Interface review of a minibinder against an HPr domain-containing protein

The binder covered a surface of the HPr domain-containing protein where leucine and isoleucine side chains on a helix lay beside polar loop residues. Binding was judged throughout from a predicted interface, so structures and outcomes alike were computed, not measured.

Target sequence: MEKIEVTVNNDTGIHSRPADFFVRTCKLYKSNITLFYGEKSANAKNILQVILLNICKGETICITADGEDEKEALIDLKQLVESDFKKVNALVII

Starting binder, 82 residues: DEEEEEEEEEGLSGATRKARRLLREFKRILKKQRKRMSREDYRELIRIFFRELRREAKEGEEDEDFEVLVSEAEAEIEEEED

Structure prediction before any mutation:
């Protein structure tokens, strides 16, 4: 299992299209991916749970991945969040 | 007439009860976000939520109570944004 902390800096937070990109990126990977925000957590492959975390600009979150591709998943997700959801995996766009 | 409120909980599928709980939380989030995001992002958030709410129900057990609950909530939310 691997774990990262990232800060969300885009204006919208993890809502709307950023949330859609985030969840679809997670779905590219076989690992179990969990998103932690404060005392709440969500299955990162379930967009309803992710939206309901209500993650806004300026918040720091923890992402865990547990599986054979856990490191690749977290590298991709870290890049996505840190680029303010602008560097999206090409497989998500199609 | 008002005694049906408790039957509402007992007669509802697990999916419908979960949807009601999720919608309650989502409405709270929408009120907080209404002034913090663009009109376009706000509408997209609503569209995504209801699309996925219905998608998850189709994987499980969908019924008439579910569609009534979800459709009424969607209409209420869309009227409030104007």
């Amino acid at each position: 299992m691997e774990k990262i902390e990232v800060t969300v800096n885009n204006d919208t937070g993890i809502h709307s299209r950023p949330a859609d990109f985030f969840v679809r990126t997670c779905k590219l990977y076989k690992s179990n991916i969990t998103l932690f925000y404060g005392e709440k957590s969500a299955n990162a492959k379930n967009i309803l749970q992710v939206i309901l975390l209500n993650i806004c600009k300026g918040e720091t979150i923890c992402i865990t991945a547990d599986g054979e591709d856990e490191k690749e998943a977290l590298i991709d997700l870290k890049q996505l969040v840190e680029s303010d959801f602008k560097k999206v995996n090409a497989l998500v766009i199609i | 007439d008002e005694e049906e409120e408790e039957e509402e909980e007992e007669g509802l599928s697990g999916a419908t009860r979960k949807a009601r709980r999720l919608l309650r939380e989502f409405k709270r989030i929408l009120k907080k976000q209404r002034k913090r995001m663009s009109r376009e992002d706000y509408r997209e958030l609503i569209r995504i939520f209801f699309r996925e709410l219905r998608r998850e129900a189709k994987e499980g057990e969908e019924d008439e109570d579910f569609e009534v609950l979800v459709s009424e909530a969607e209409a209420e939310i869309e009227e409030e944004e104007d």

The binder's first helix lay against target Ile51, Leu52 and Asn54. Its second ran from target Thr12, His15 and Ser16 across to Asn46, Ile47 and Leu48. Each design was made from, and compared with, the incumbent, meaning the best design so far. Residues below belong to the binder unless assigned to the target.

1. Valine in place of Leu22, alanine in place of Glu25 and tyrosine in place of Asp41 gave a large predicted loss. Leu22 and, faintly, Glu25 had met target Leu52 from helix 1, while Asp41 on helix 2 had hydrogen-bonded to target Thr12 and Ser16. No reliable pose emerged, and no single edit could be blamed.

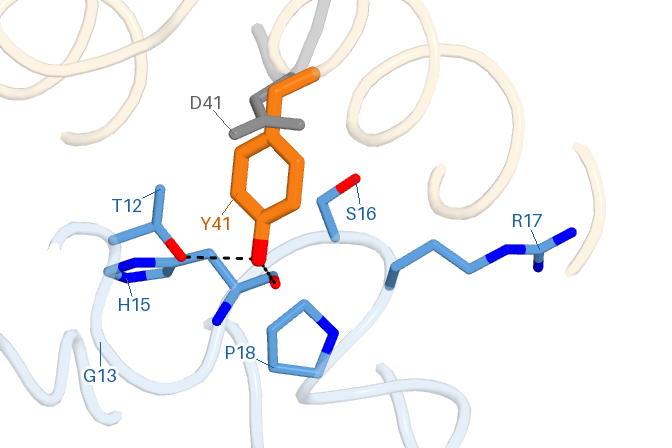
Tyrosine in place of Asp41 near target Thr12 and Ser16, with the old side chain gray, the new one orange and target residues blue. These views use one predicted model apiece and draw its polar contacts as dashes; the description keeps to bonds found in a majority of the models.

2. With valine in place of Ile29, computed binding held level. The shorter helix 1 side chain still rested on target Leu52 and Asn54, suggesting that the extra carbon was dispensable. The starting design remained the incumbent.

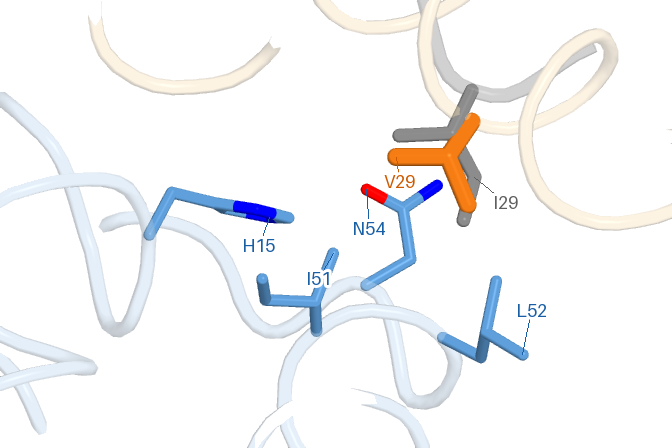
Valine in place of Ile29, with target Leu52 and Asn54.

3. Tyrosine in place of Lys32, isoleucine in place of Phe49 and methionine in place of Glu52 sent computed binding far down. Lys32 had only grazed target Asn54, but on helix 2 Phe49 had covered target Leu48 and Leu52, and Glu52 target Ile47 and Leu48. The new complex was uncertain, though losing the aromatic ring was a plausible cause.

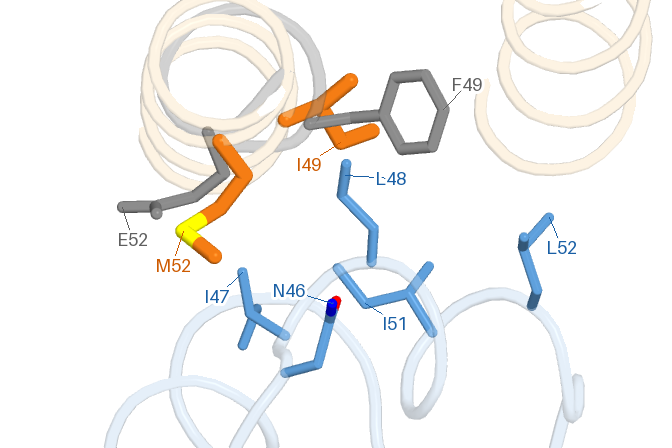
Methionine in place of Glu52 and isoleucine in place of Phe49, with target Ile47, Leu48 and Leu52.

4. Lysine in place of Ile29 and glutamine in place of Met37 brought a large predicted loss. Ile29 had lain against target Leu52 and Asn54, and Met37, in the connecting loop, against target His15. Making both polar may have undone that packing, but the binder could not be placed reliably.

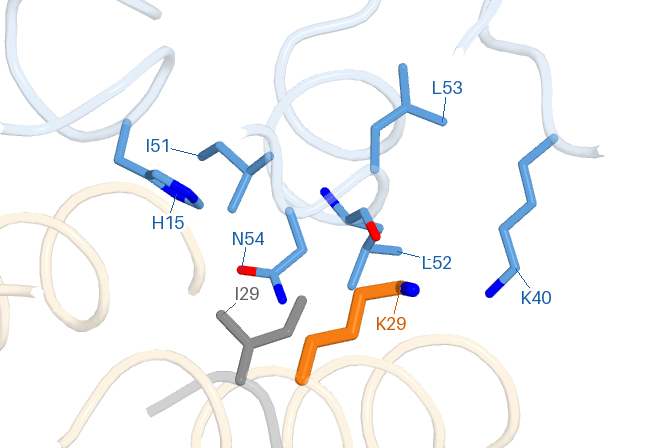
Lysine in place of Ile29, near target Leu52 and Asn54.

5. With glutamine in place of Asp41 and leucine in place of Glu52, computed binding went down steeply. The edits altered both a hydrogen-bond partner of target Thr12 and the residue over target Ile47 and Leu48. No dependable structure showed what became of either contact.

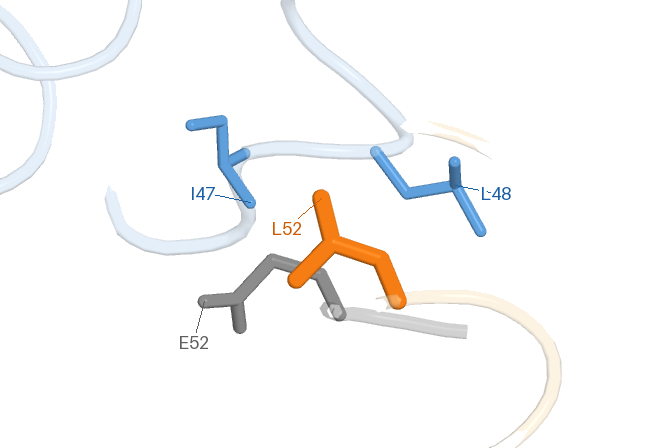
Leucine in place of Glu52, beside target Ile47 and Leu48.

6. Phenylalanine in place of Leu22, arginine in place of Gln33 and tyrosine in place of Asp41 produced a large predicted loss. Gln33, on helix 1, had hydrogen-bonded to target Asn54. All three replacements were bulkier, so crowding was possible, but the pose was too uncertain to confirm it.

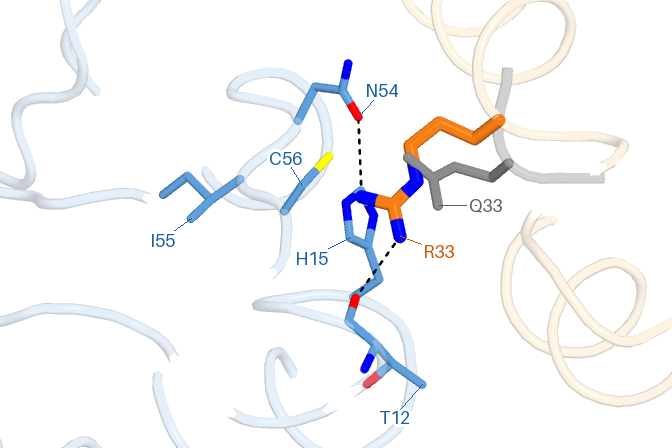
Arginine in place of Gln33, near target His15 and Asn54.

7. Threonine in place of Leu45 gave a predicted gain and was carried forward. The leucine, on helix 2, had contacted target His15 and Ile51. Threonine stayed against target Ile51 and hydrogen-bonded to the backbone of target Ser16, so its methyl and hydroxyl probably suited this border between nonpolar and polar surface. Nearby, Glu40 gained a salt bridge to target Arg17.

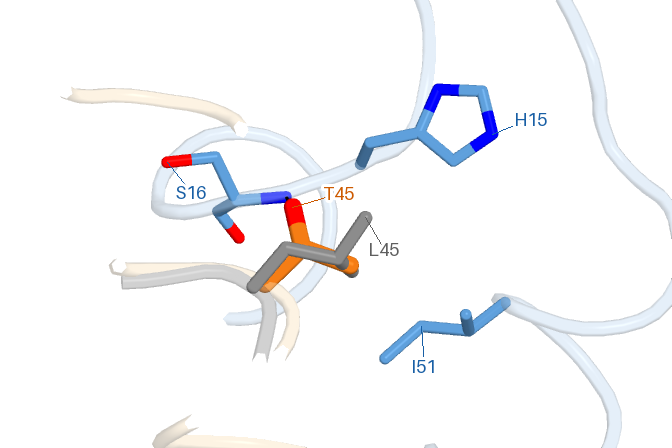
Threonine in place of Leu45, with target His15, Ser16 and Ile51.

8. Aspartate in place of Glu25, asparagine in place of Asp41 and alanine in place of Glu56 lowered computed binding. The shorter Asp25 scarcely reached target Leu52, and Asn41 kept the hydrogen bond to target Thr12 but not to Ser16. Ala56, on helix 2, let go of target Asn46 and Leu48, and the Glu40 salt bridge disappeared. Any of these could have contributed.

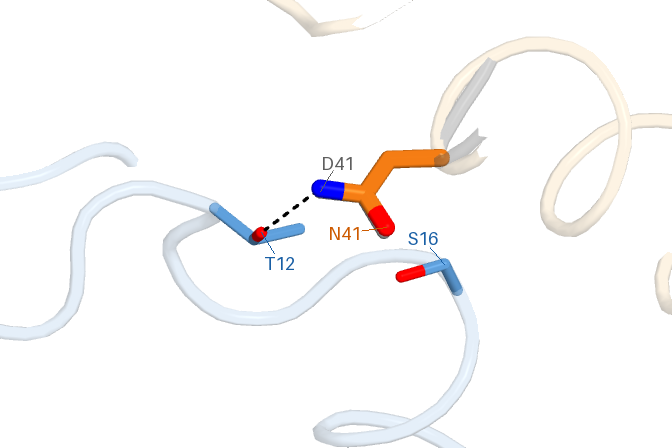
Asparagine in place of Asp41, with target Thr12 and Ser16.

9. With valine in place of Ile29, asparagine in place of Gln33 and glycine in place of Glu52, computed binding went up, and all three edits were kept. Val29 preserved the packing on target Leu52, and Asn33 the hydrogen bond to target Asn54. Gly52 only brushed target Ile47 and Leu48, while Leu22 and Glu56 loosened their contacts. The contacts did not explain the gain, though removing a charge from beside nonpolar surface may have helped.

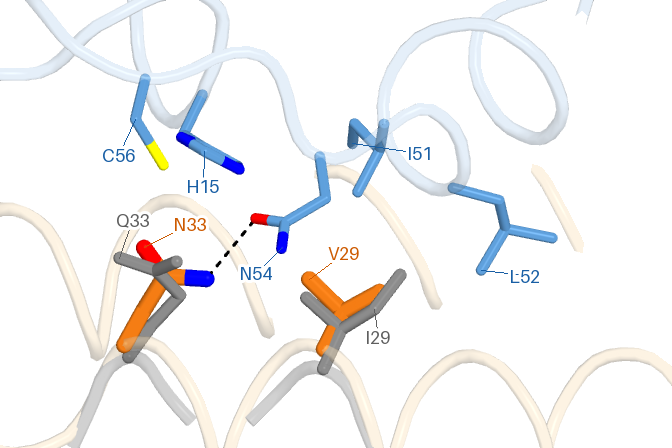
Valine in place of Ile29 and asparagine in place of Gln33, with target Leu52 and Asn54.

10. Glutamine in place of Glu56 left computed binding about the same, and the incumbent stood. Acid and amide alike only skimmed target Asn46 and Leu48, so the charge there seemed to matter little.

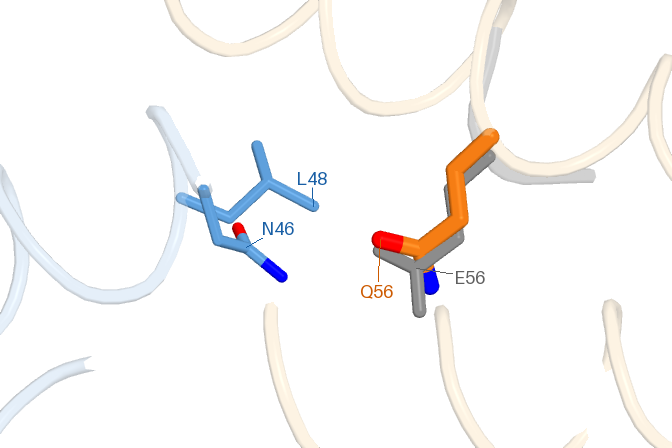
Glutamine in place of Glu56, near target Asn46 and Leu48.

11. Asparagine in place of Phe49 caused a large predicted loss. The ring had spanned target Leu48, Ile51 and Leu52, and without it no trustworthy pose was found. A small polar amide presumably could not cover that hydrophobic patch, and here the loss belonged to one edit.

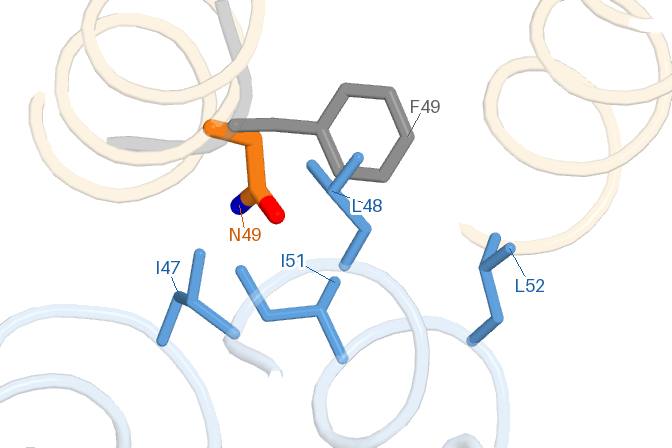
Asparagine in place of Phe49, laid onto the earlier pose, with target Leu48, Ile51 and Leu52.

12. Serine in place of Asp1 and aspartate in place of Glu67 yielded a predicted gain and a new incumbent. Neither the N-terminal residue nor the one on helix 3 touched the target steadily, before or after, so the contacts offered no explanation.

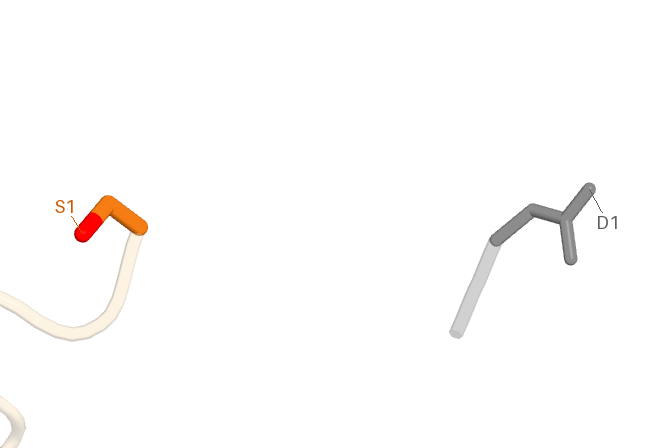
Serine in place of Asp1, with the old binder laid onto the new pose and no target residue nearby.

13. Glutamine in place of both Glu25 and Tyr42, with asparagine in place of Ser71, made no appreciable difference to computed binding and was not kept. Gln25 leaned on target Leu52 as glutamate had, apparently needing no charge. Positions 42 and 71, on helices 2 and 3, made no lasting target contact.

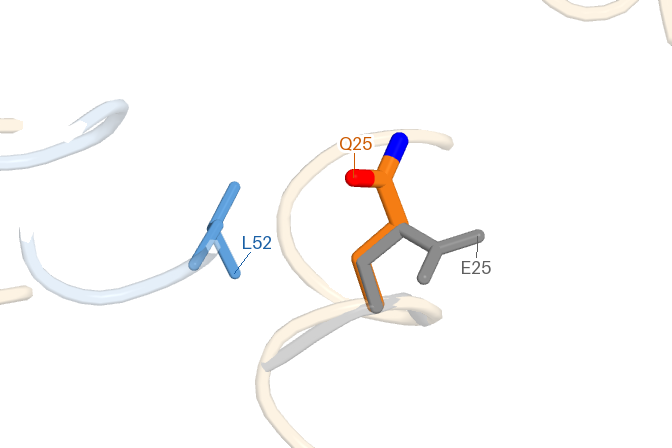
Glutamine in place of Glu25, beside target Leu52.

14. With glutamine back in place of Asn33, computed binding was essentially unchanged, and asparagine stayed. Both amides hydrogen-bonded to target Asn54. The longer one added packing on target His15 and Asn54 without evident benefit.

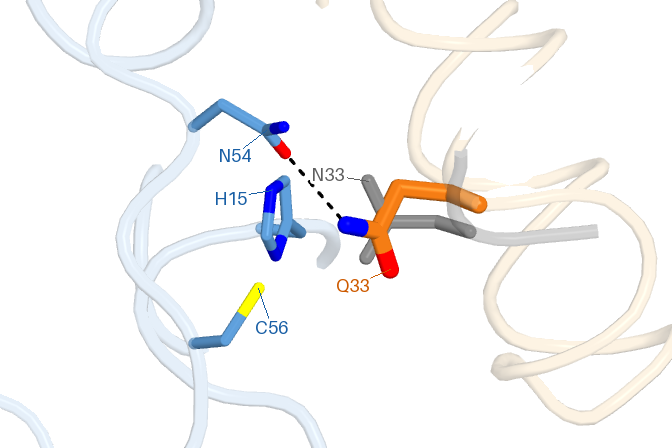
Glutamine in place of Asn33, with target His15 and Asn54.

15. Alanine in place of Glu7 was predicted to be neutral and was not retained. This position in the N-terminal loop had no steady target partner with either side chain.

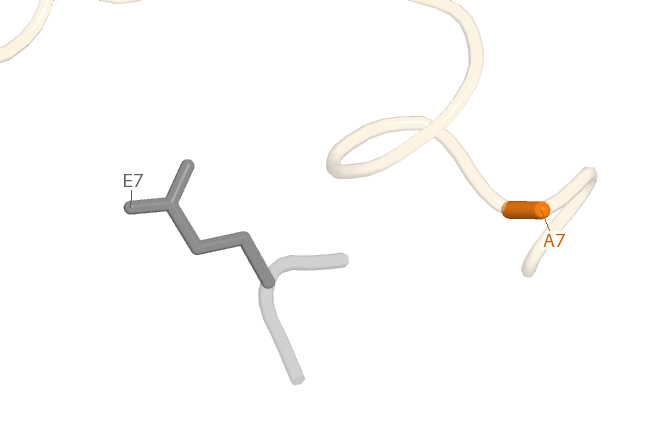
Alanine in place of Glu7, with the old binder laid onto the new pose and no target residue nearby.

16. Methionine in place of Leu22, valine in place of Glu25 and glycine in place of Leu53 drove computed binding sharply down. Met22 settled more closely on target Leu48 and Leu52, and Val25 still met target Leu52, but Gly53 nearly lost target Leu48. Glycine may have uncovered that leucine or weakened helix 2, although it was not tested alone.

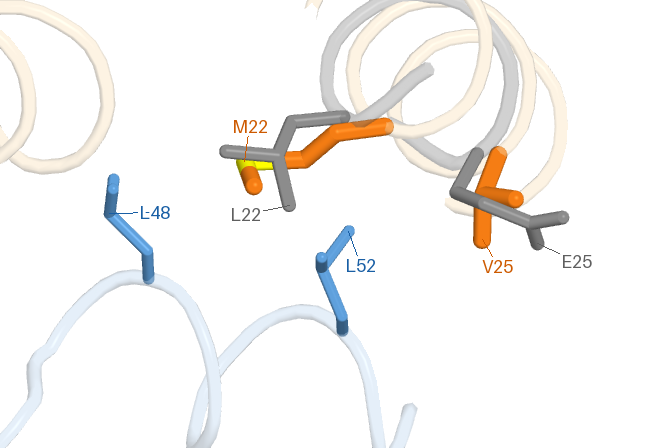
Methionine in place of Leu22 and valine in place of Glu25, with target Leu48 and Leu52.

17. Alanine in place of Glu5 kept computed binding level, and the incumbent stayed. Neither side chain engaged the target consistently from the N-terminal loop.

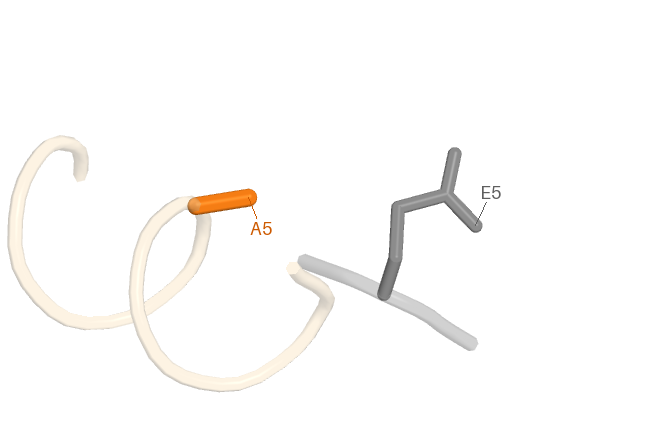
Alanine in place of Glu5, with the old binder laid onto the new pose and no target residue nearby.

18. Threonine in place of Val29 and arginine in place of Met37 resulted in a predicted loss. Thr29 held target Asn54 but lost target Leu52, and Arg37 gave up the loop's contact with target His15. As in design 4, greater polarity seemed unsuitable at one or both positions.

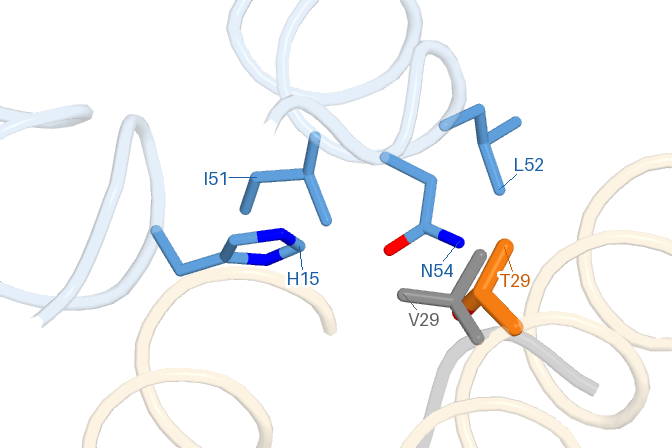
Threonine in place of Val29, with target Leu52 and Asn54.

Design 12 was the best overall, with a confidently modelled interface and a large predicted gain over the start. It carried Ser1, Val29, Asn33, Thr45, Gly52 and Asp67.

Final sequence: SEEEEEEEEEGLSGATRKARRLLREFKRVLKKNRKRMSREDYRETIRIFFRGLRREAKEGEEDEDFDVLVSEAEAEIEEEED

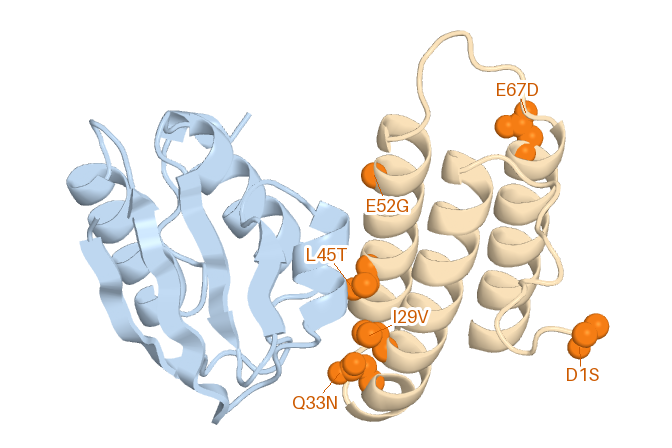
The final complex, with the target pale blue, the binder pale orange and side chains that differ from the start as orange spheres.

The predictions favored hydrophobic cover over target Ile47, Leu48, Ile51 and Leu52. The evidence was clearest for the large nonpolar Phe49, which was accompanied by Leu53, valine or isoleucine at 29, and the unedited Phe26 and Ile48. At the polar rim they favored threonine over leucine at 45, reaching the backbone of target Ser16, and accepted either amide at 33 for target Asn54. The best model also kept Asp41 against target Thr12 and Ser16, Met37 on target His15, and Arg51 paired with target Asp20.

The predictions disfavored a small polar residue at 49. On the weaker evidence of combined edits, they also argued against replacing Asp41, making 29 and 37 polar, or putting glycine at 53.